# Mutating a nanobody against a Vibrionaceae RNA-binding protein

Target, an RNA-binding protein from Vibrionaceae: MKQHSLKIRTEYLNAILDGDKTFEIRENDRDFKVGDRIHLSDGNRYLVIRIKYITDFAQQDGYIVFSFDWIEGGKL

Starting nanobody: EVQLVESGGGLVQPGGSLRLSCTASGMIDNIRGMGWYRQAPGNQRELAATITRYGGTFYADSVKGRFTISRDKNTVYLQMNSLKPEDTAVYYCHLVKPVGPFRNAKYWGQGTQVTVSS

Backbone model:
């Protein structure tokens, strides 16, 4: 299990927290795996997520879509 | 499904305090997060505070330092101190629950009115 750090725009973090955004689309430049944790930060707040499901269906080459659980978070 | 029952709203003077509570019942296994959104007349519903299942808390900038969210099992509380007229809104309990890999269900209470007026 690895932990990654990614930036996220504030509006997307808000959409995650309100329940609308259940996914991230990212270039798979870090070999993301189910069970990995990601520290998402907008520079002011952070949310640690754990990857639950990954697919590259209908994505451009090198890109994946993954869903996740919310693990912890707050203000930086 | 899930039912949310809110209480604790009312009329207070500026500088006063209120404590909102919201209890979830029904199919409430595996709650992802609970919180409070508010909607003032003429505005969109906006996040006031949310708490994740593992205790992470998030606040709107406009309420930070004045509001404190907490959770005890299936009940979420919002302690609102130093209330201002700008806090006048209907406060809605909000619950997010996963129902699939890429799907959440969102549940809302019926709302409780908070009015801050002299």
């Amino acid at each position: 299990m690895k932990q990654h750090s990614l930036k996220i725009r504030t509006e997307y973090l808000n959409a995650i927290l309100d329940g609308d955004k259940t996914f991230e689309i990212r270039e798979n430049d870090r070999d993301f795996k189910v069970g990995d944790r990601i520290h998402l930060s907008d520079g002011n707040r952070y949310l640690v997520i754990r990857i639950k499901y990954i697919t590259d269906f209908a994505q451009q080459d090198g890109y994946i879509v993954f869903s996740f659980d919310w693990i912890e978070g707050g203000k930086l | 499904e899930v039912q949310l029952v809110e209480s604790g709203g009312g009329l207070v003077q500026p500088g006063g305090s209120l404590r909102l509570s919201c209890t979830a019942s029904g199919m409430i296994d595996n709650i992802r997060g609970m919180g409070w959104y508010r909607q003032a007349p003429g505005n969109q519903r906006e996040l006031a505070a949310t708490i994740t299942r593992y205790g992470g808390t998030f606040y709107a900038d406009s309420v930070k330092g004045r509001f404190t969210i907490s959770r005890d099992k299936n009940t979420v509380y919002l302690q609102m101190n130093s209330l201002k007229p700008e806090d006048t809104a209907v406060y809605y309990c909000h619950l997010v629950k996963p129902v699939g890999p890429f799907r959440n269900a969102k549940y809302w209470g019926q709302g409780t009115q908070v009015t801050v007026s002299s």

Every structure and binding outcome here was computed rather than measured. Numbering runs sequentially along each chain, without an antibody scheme.

In the starting model, the binder's CDR1 and CDR2 loops met the target strand around D69 and W70. CDR3 lay along the target's D18 to F23 stretch and reached a hydrophobic patch including Y53 and V65. Each variant was built on and compared with the template, the best design up to that point.

## V to I at position 99

V99 in CDR3 had no lasting contact with the target. Isoleucine came out ahead in the prediction and entered the template. It made no lasting contact either, so the contacts left the gain unexplained.

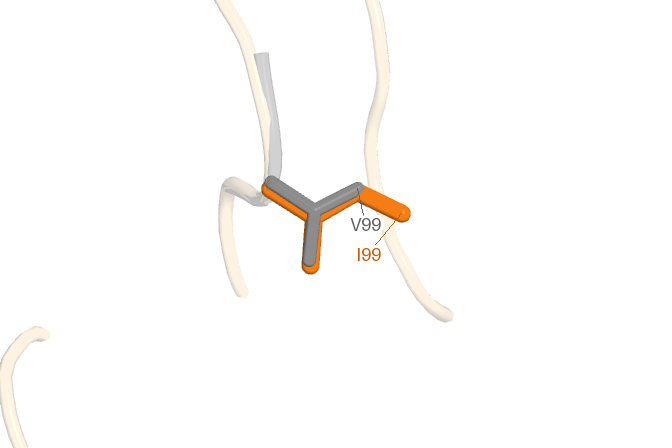
V to I at position 99, with the old side chain gray and the new one orange; target residues, otherwise blue, are too distant to appear. Only one of the repeated predictions is pictured each time, with dashes for its possible hydrogen bonds; some don't hold up in repeat predictions, and the text doesn't count them.

## D to E at position 29, P to E at 98 and P to I at 101

Binder D29 and P98 had no regular partners, while the P101 backbone hydrogen-bonded to target S67. Together, the mutations were predicted to be advantageous and were kept. E29 stayed free, E98 formed a salt bridge with target K52 despite lying near acidic D69, and I101 kept the backbone bond while resting against target Y53. Charge pairing and hydrophobic packing may both have contributed, but no mutation was tested alone.

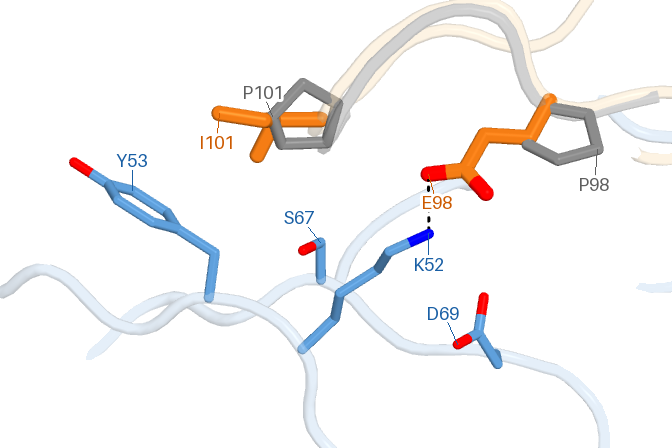
P to I at position 101 and P to E at 98, with target K52, Y53, S67 and D69.

## H to Y at position 94

H94 in CDR3 lay against target D18 and hydrogen-bonded to its backbone. Tyrosine was expected to hurt and was dropped. It bonded to the backbone of target L17 instead, suggesting that the longer side chain overshot D18.

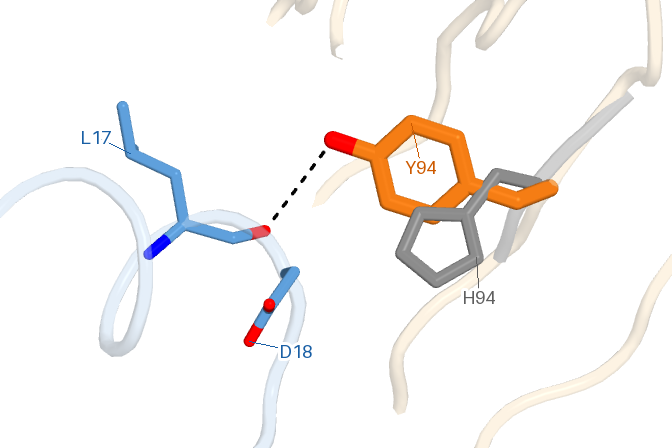
H to Y at position 94, with target L17 and D18.

## R to E at position 32

R32 in CDR1 formed a salt bridge with target D69, bonded to the F68 backbone and touched W70. The glutamate variant came out behind in the prediction, so arginine stayed. E32 touched target W70 and bonded to its backbone, but placed a negative charge beside D69, probably causing repulsion. Binder Y54 also lost contact with W70.

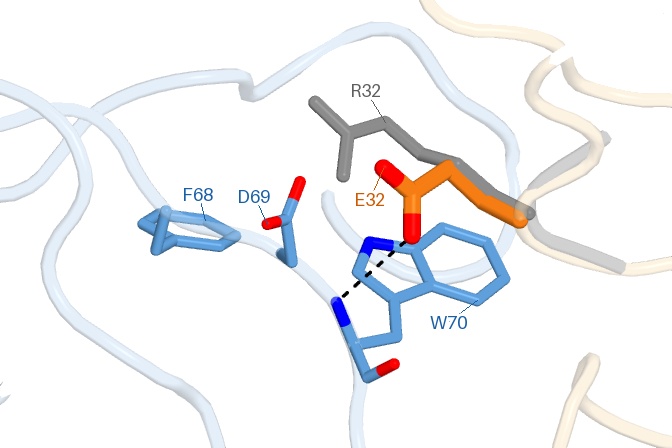
R to E at position 32, with target F68, D69 and W70.

## N to Y at position 104

N104 in CDR3 hydrogen-bonded to the target's G19 backbone and touched T22. Tyrosine was predicted to be very damaging and was discarded. It contacted target G19, T22 and W70 and bonded to the F68 backbone. These wider contacts apparently could not offset the added bulk or the lost G19 bond.

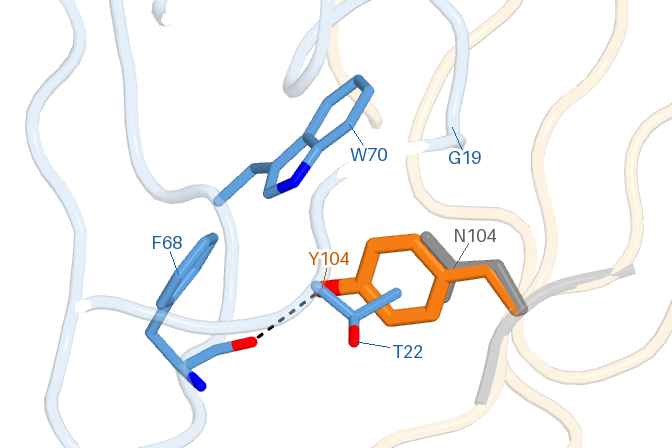
N to Y at position 104, with target G19, T22, F68 and W70.

## F to Y at position 102

F102 in CDR3 nestled among target F23, Y53, V65, F66 and S67, its backbone bonded to T22. Tyrosine fell behind the template in the prediction and was not kept. Contact with target F66 disappeared, as did that between binder F58 and target R45. An added hydroxyl probably suited this largely hydrophobic patch poorly.

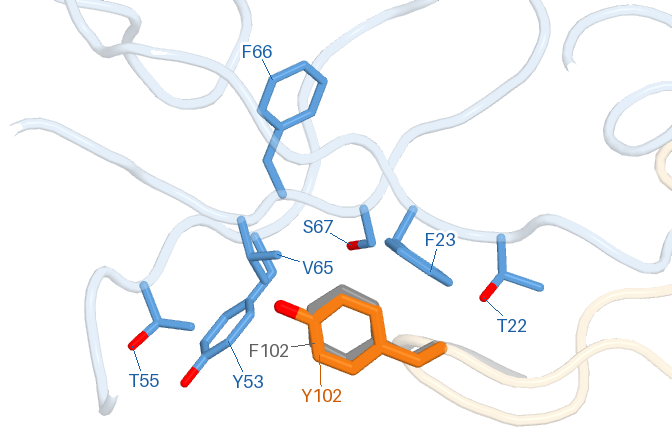
F to Y at position 102, with target residues including F23, Y53, V65 and F66.

## R to D at position 32, G to S at 33 and G to S at 100

Binder R32 engaged target F68, D69 and W70, while G33 grazed W70 and G100 had no consistent partner. The combination was expected to hurt greatly and was rejected. The variant could not be reliably placed on the target. Repulsion from target D69 or lost glycine flexibility could have been responsible, but the effects were inseparable.

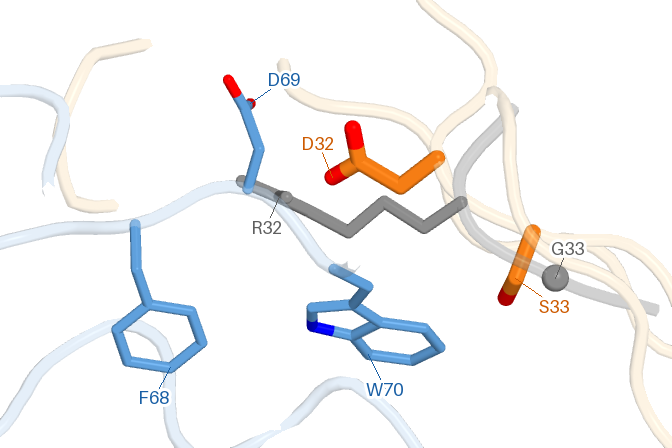
R to D at position 32 and G to S at 33, with target F68, D69 and W70.

## V to T at position 96, E to W at 98 and F to I at 102

Within CDR3, V96 touched target G19 and W70, E98 paired with target K52, and F102 occupied the hydrophobic patch. This variant came out far behind in the prediction, leaving the template unchanged. No trustworthy binding arrangement emerged. Removing a salt bridge and an aromatic anchor while adding polarity may have been too much, though no single mutation could be blamed.

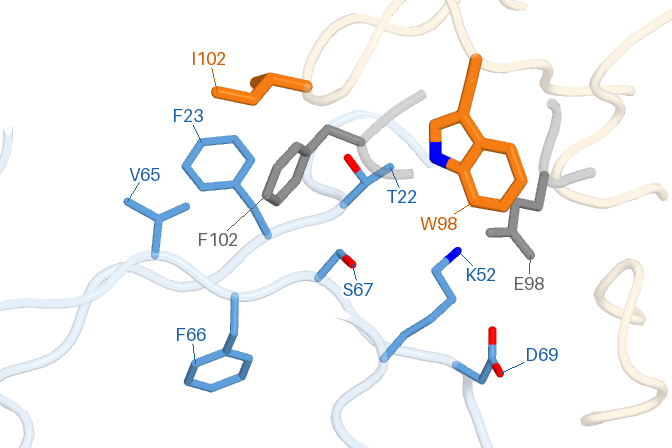
F to I at position 102 and E to W at 98, with target residues including F23, K52, V65 and D69.

## T to S at position 52

T52 in CDR2 rested against target W70. Serine was expected to help and joined the template. It kept that contact, reached target I71 and hydrogen-bonded to its backbone.

Losing a methyl group may have let the loop settle differently. Binder T50 now touched W70 in place of R32 and Y54, and binder R53 formed a salt bridge with target D69, albeit near the target's positive K52. Binder F58 let go of target Y46.

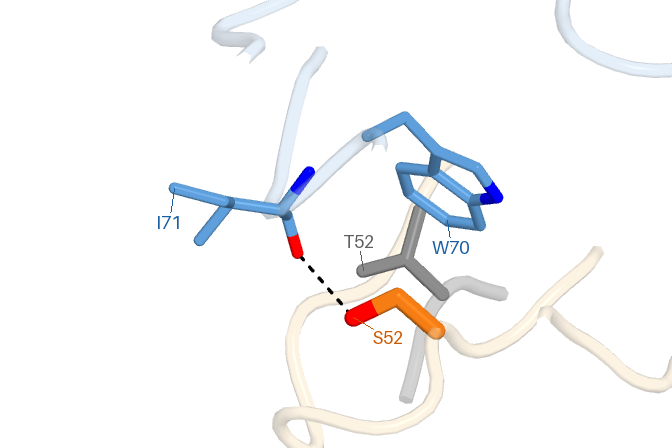
T to S at position 52, with target W70 and I71.

## R to K at position 32

Binder R32 still bonded to target F68 and D69 but now sat near the target's like-charged K52. Lysine was predicted to be advantageous and was carried forward. It preserved both bonds, packed against D69 and no longer approached K52. Relief of repulsion was a plausible reason.

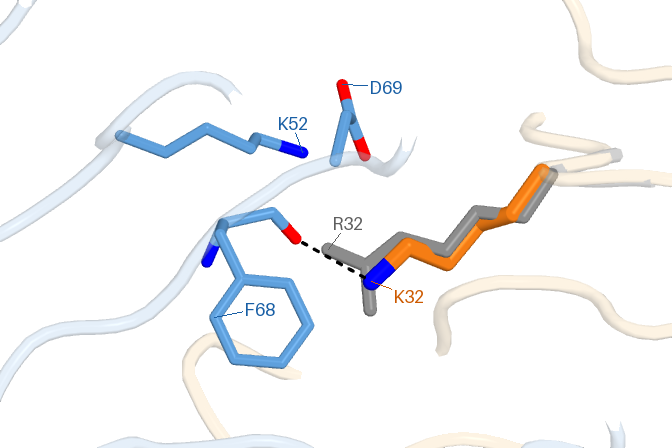
R to K at position 32, with target K52, F68 and D69.

## Y to Q at position 54

Y54 in CDR2 hydrogen-bonded to target D69 and lay against both D69 and I71. The prediction put glutamine far behind, and tyrosine remained. Q54 kept only the I71 contact, while binder K32 lost target D69 and binder T50 lost target W70. The ring probably supported its neighbours' contacts as well as its own.

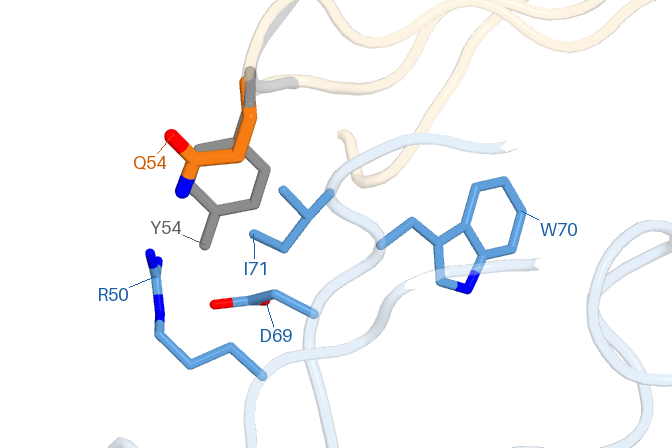
Y to Q at position 54, with target R50, D69, W70 and I71.

## R to K at position 103

R103 in CDR3 only brushed target T22. Lysine was predicted to be tolerated, with no clear gain, so the template stood. Its contact was equally faint, consistent with a peripheral position.

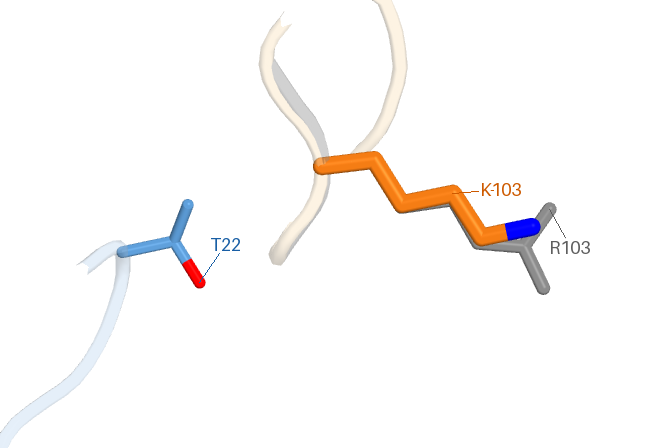
R to K at position 103, with target T22.

## G to D at position 56

G56 in CDR2 skimmed target W70, I71 and E72. Aspartate was predicted to be severely damaging and was set aside. The complex could not be modelled with confidence. Crowding, repulsion from target E72 or a loop shape requiring glycine were all possible causes.

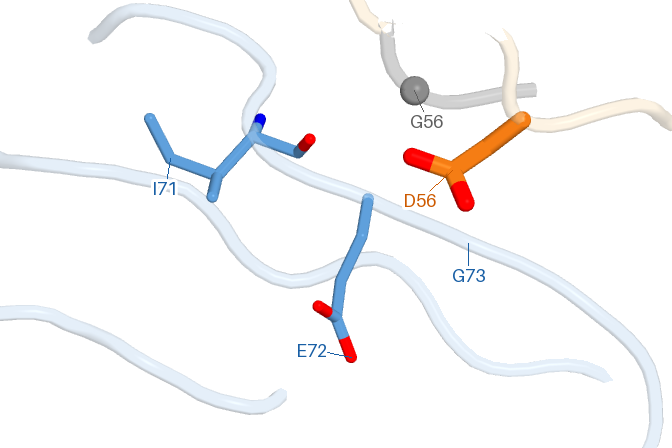
G to D at position 56, with target I71, E72 and G73.

## I to L at position 51

I51 in CDR2 made marginal contact with target W70. Leucine came out about level in the prediction and was not adopted. It hardly reached W70 either, so the similar hydrophobic side chains seemed interchangeable.

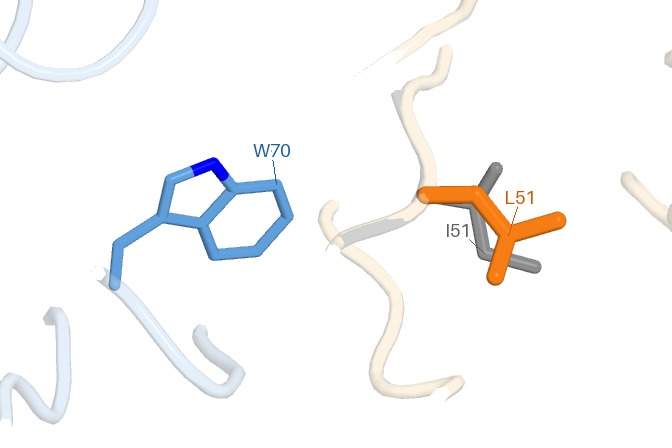
I to L at position 51, with target W70.

## S to Q at position 52

Binder S52 touched target W70 and I71 and bonded to the I71 backbone. Glutamine was expected to hurt badly, so serine was retained. Q52 bonded to the target's G73 backbone instead. Binder K32 traded target D69 for W70, and framework Y37 lost target D18, suggesting that the longer side chain shifted the wider interface.

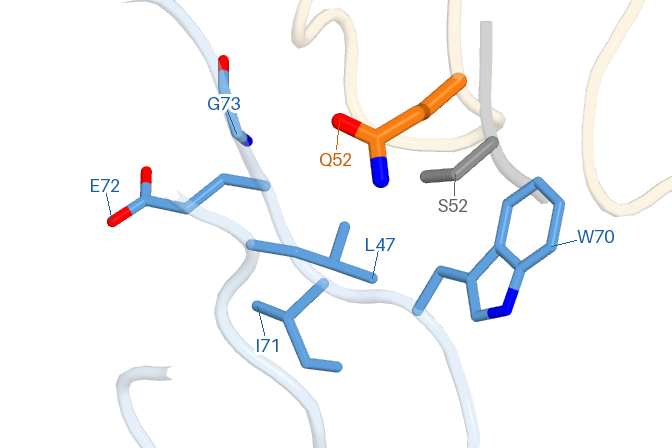
S to Q at position 52, with target L47, W70, I71, E72 and G73.

## K to I at position 32

Binder K32 bonded to the target's F68 backbone and formed a salt bridge with D69. Isoleucine was predicted to be tolerated but no better, and lysine stayed. I32 merely grazed target D69 and W70. The lost bonds apparently offered little net benefit, perhaps because burying a charge has its own cost.

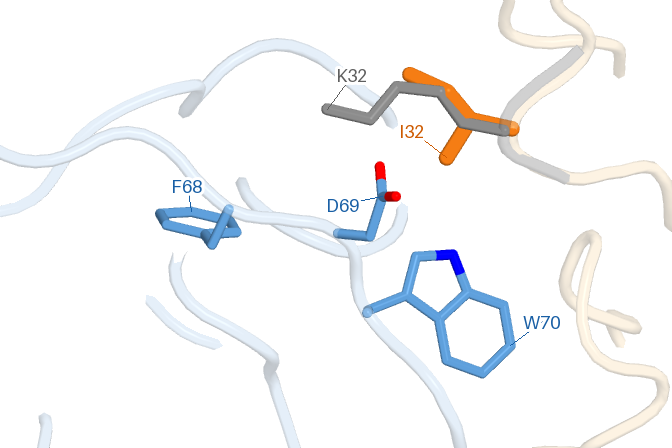
K to I at position 32, with target F68, D69 and W70.

## The final design and what the predictions favor

The best design overall: EVQLVESGGGLVQPGGSLRLSCTASGMIENIKGMGWYRQAPGNQRELAATISRYGGTFYADSVKGRFTISRDKNTVYLQMNSLKPEDTAVYYCHLVKEIGIFRNAKYWGQGTQVTVSS

It came out far ahead of the start in the prediction, with a confidently modelled interface. It carried D to E at position 29, R to K at 32, T to S at 52, P to E at 98, V to I at 99 and P to I at 101.

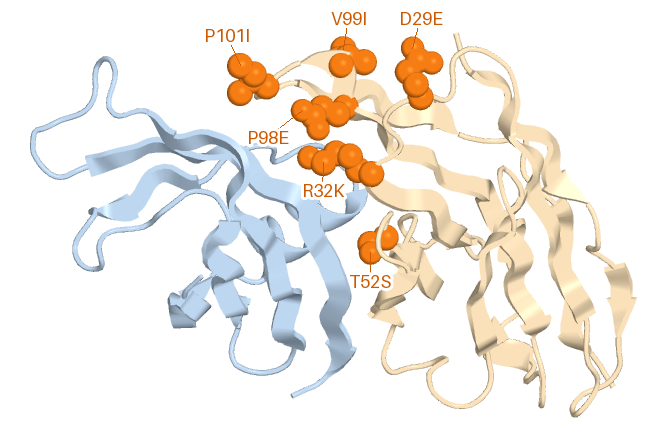
The final complex, with the target pale blue, the binder pale orange and side chains that differ from the start as orange spheres.

Along the target's D69 to G73 strand, the predictions favor a close-fitting CDR2: a small serine at 52 to bond with the backbone, tyrosine at 54 against D69 and I71, and glycine at 56. Binder F58 also packed broadly, though it was never varied. At binder position 32, lysine and isoleucine fared alike, so avoiding negative charge seems more important than keeping a salt bridge.

In CDR3, they favor phenylalanine at 102 for the hydrophobic patch, with histidine at 94 and asparagine at 104 bonding to the target backbone at D18 and G19. Glutamate at 98 and isoleucine at 101 are supported only as a group with E29, while isoleucine at 99 is favored without an evident contact.

The predictions disfavor acids at binder positions 32 and 56, glutamine at 52 or 54, and tyrosine at 94, 102 or 104.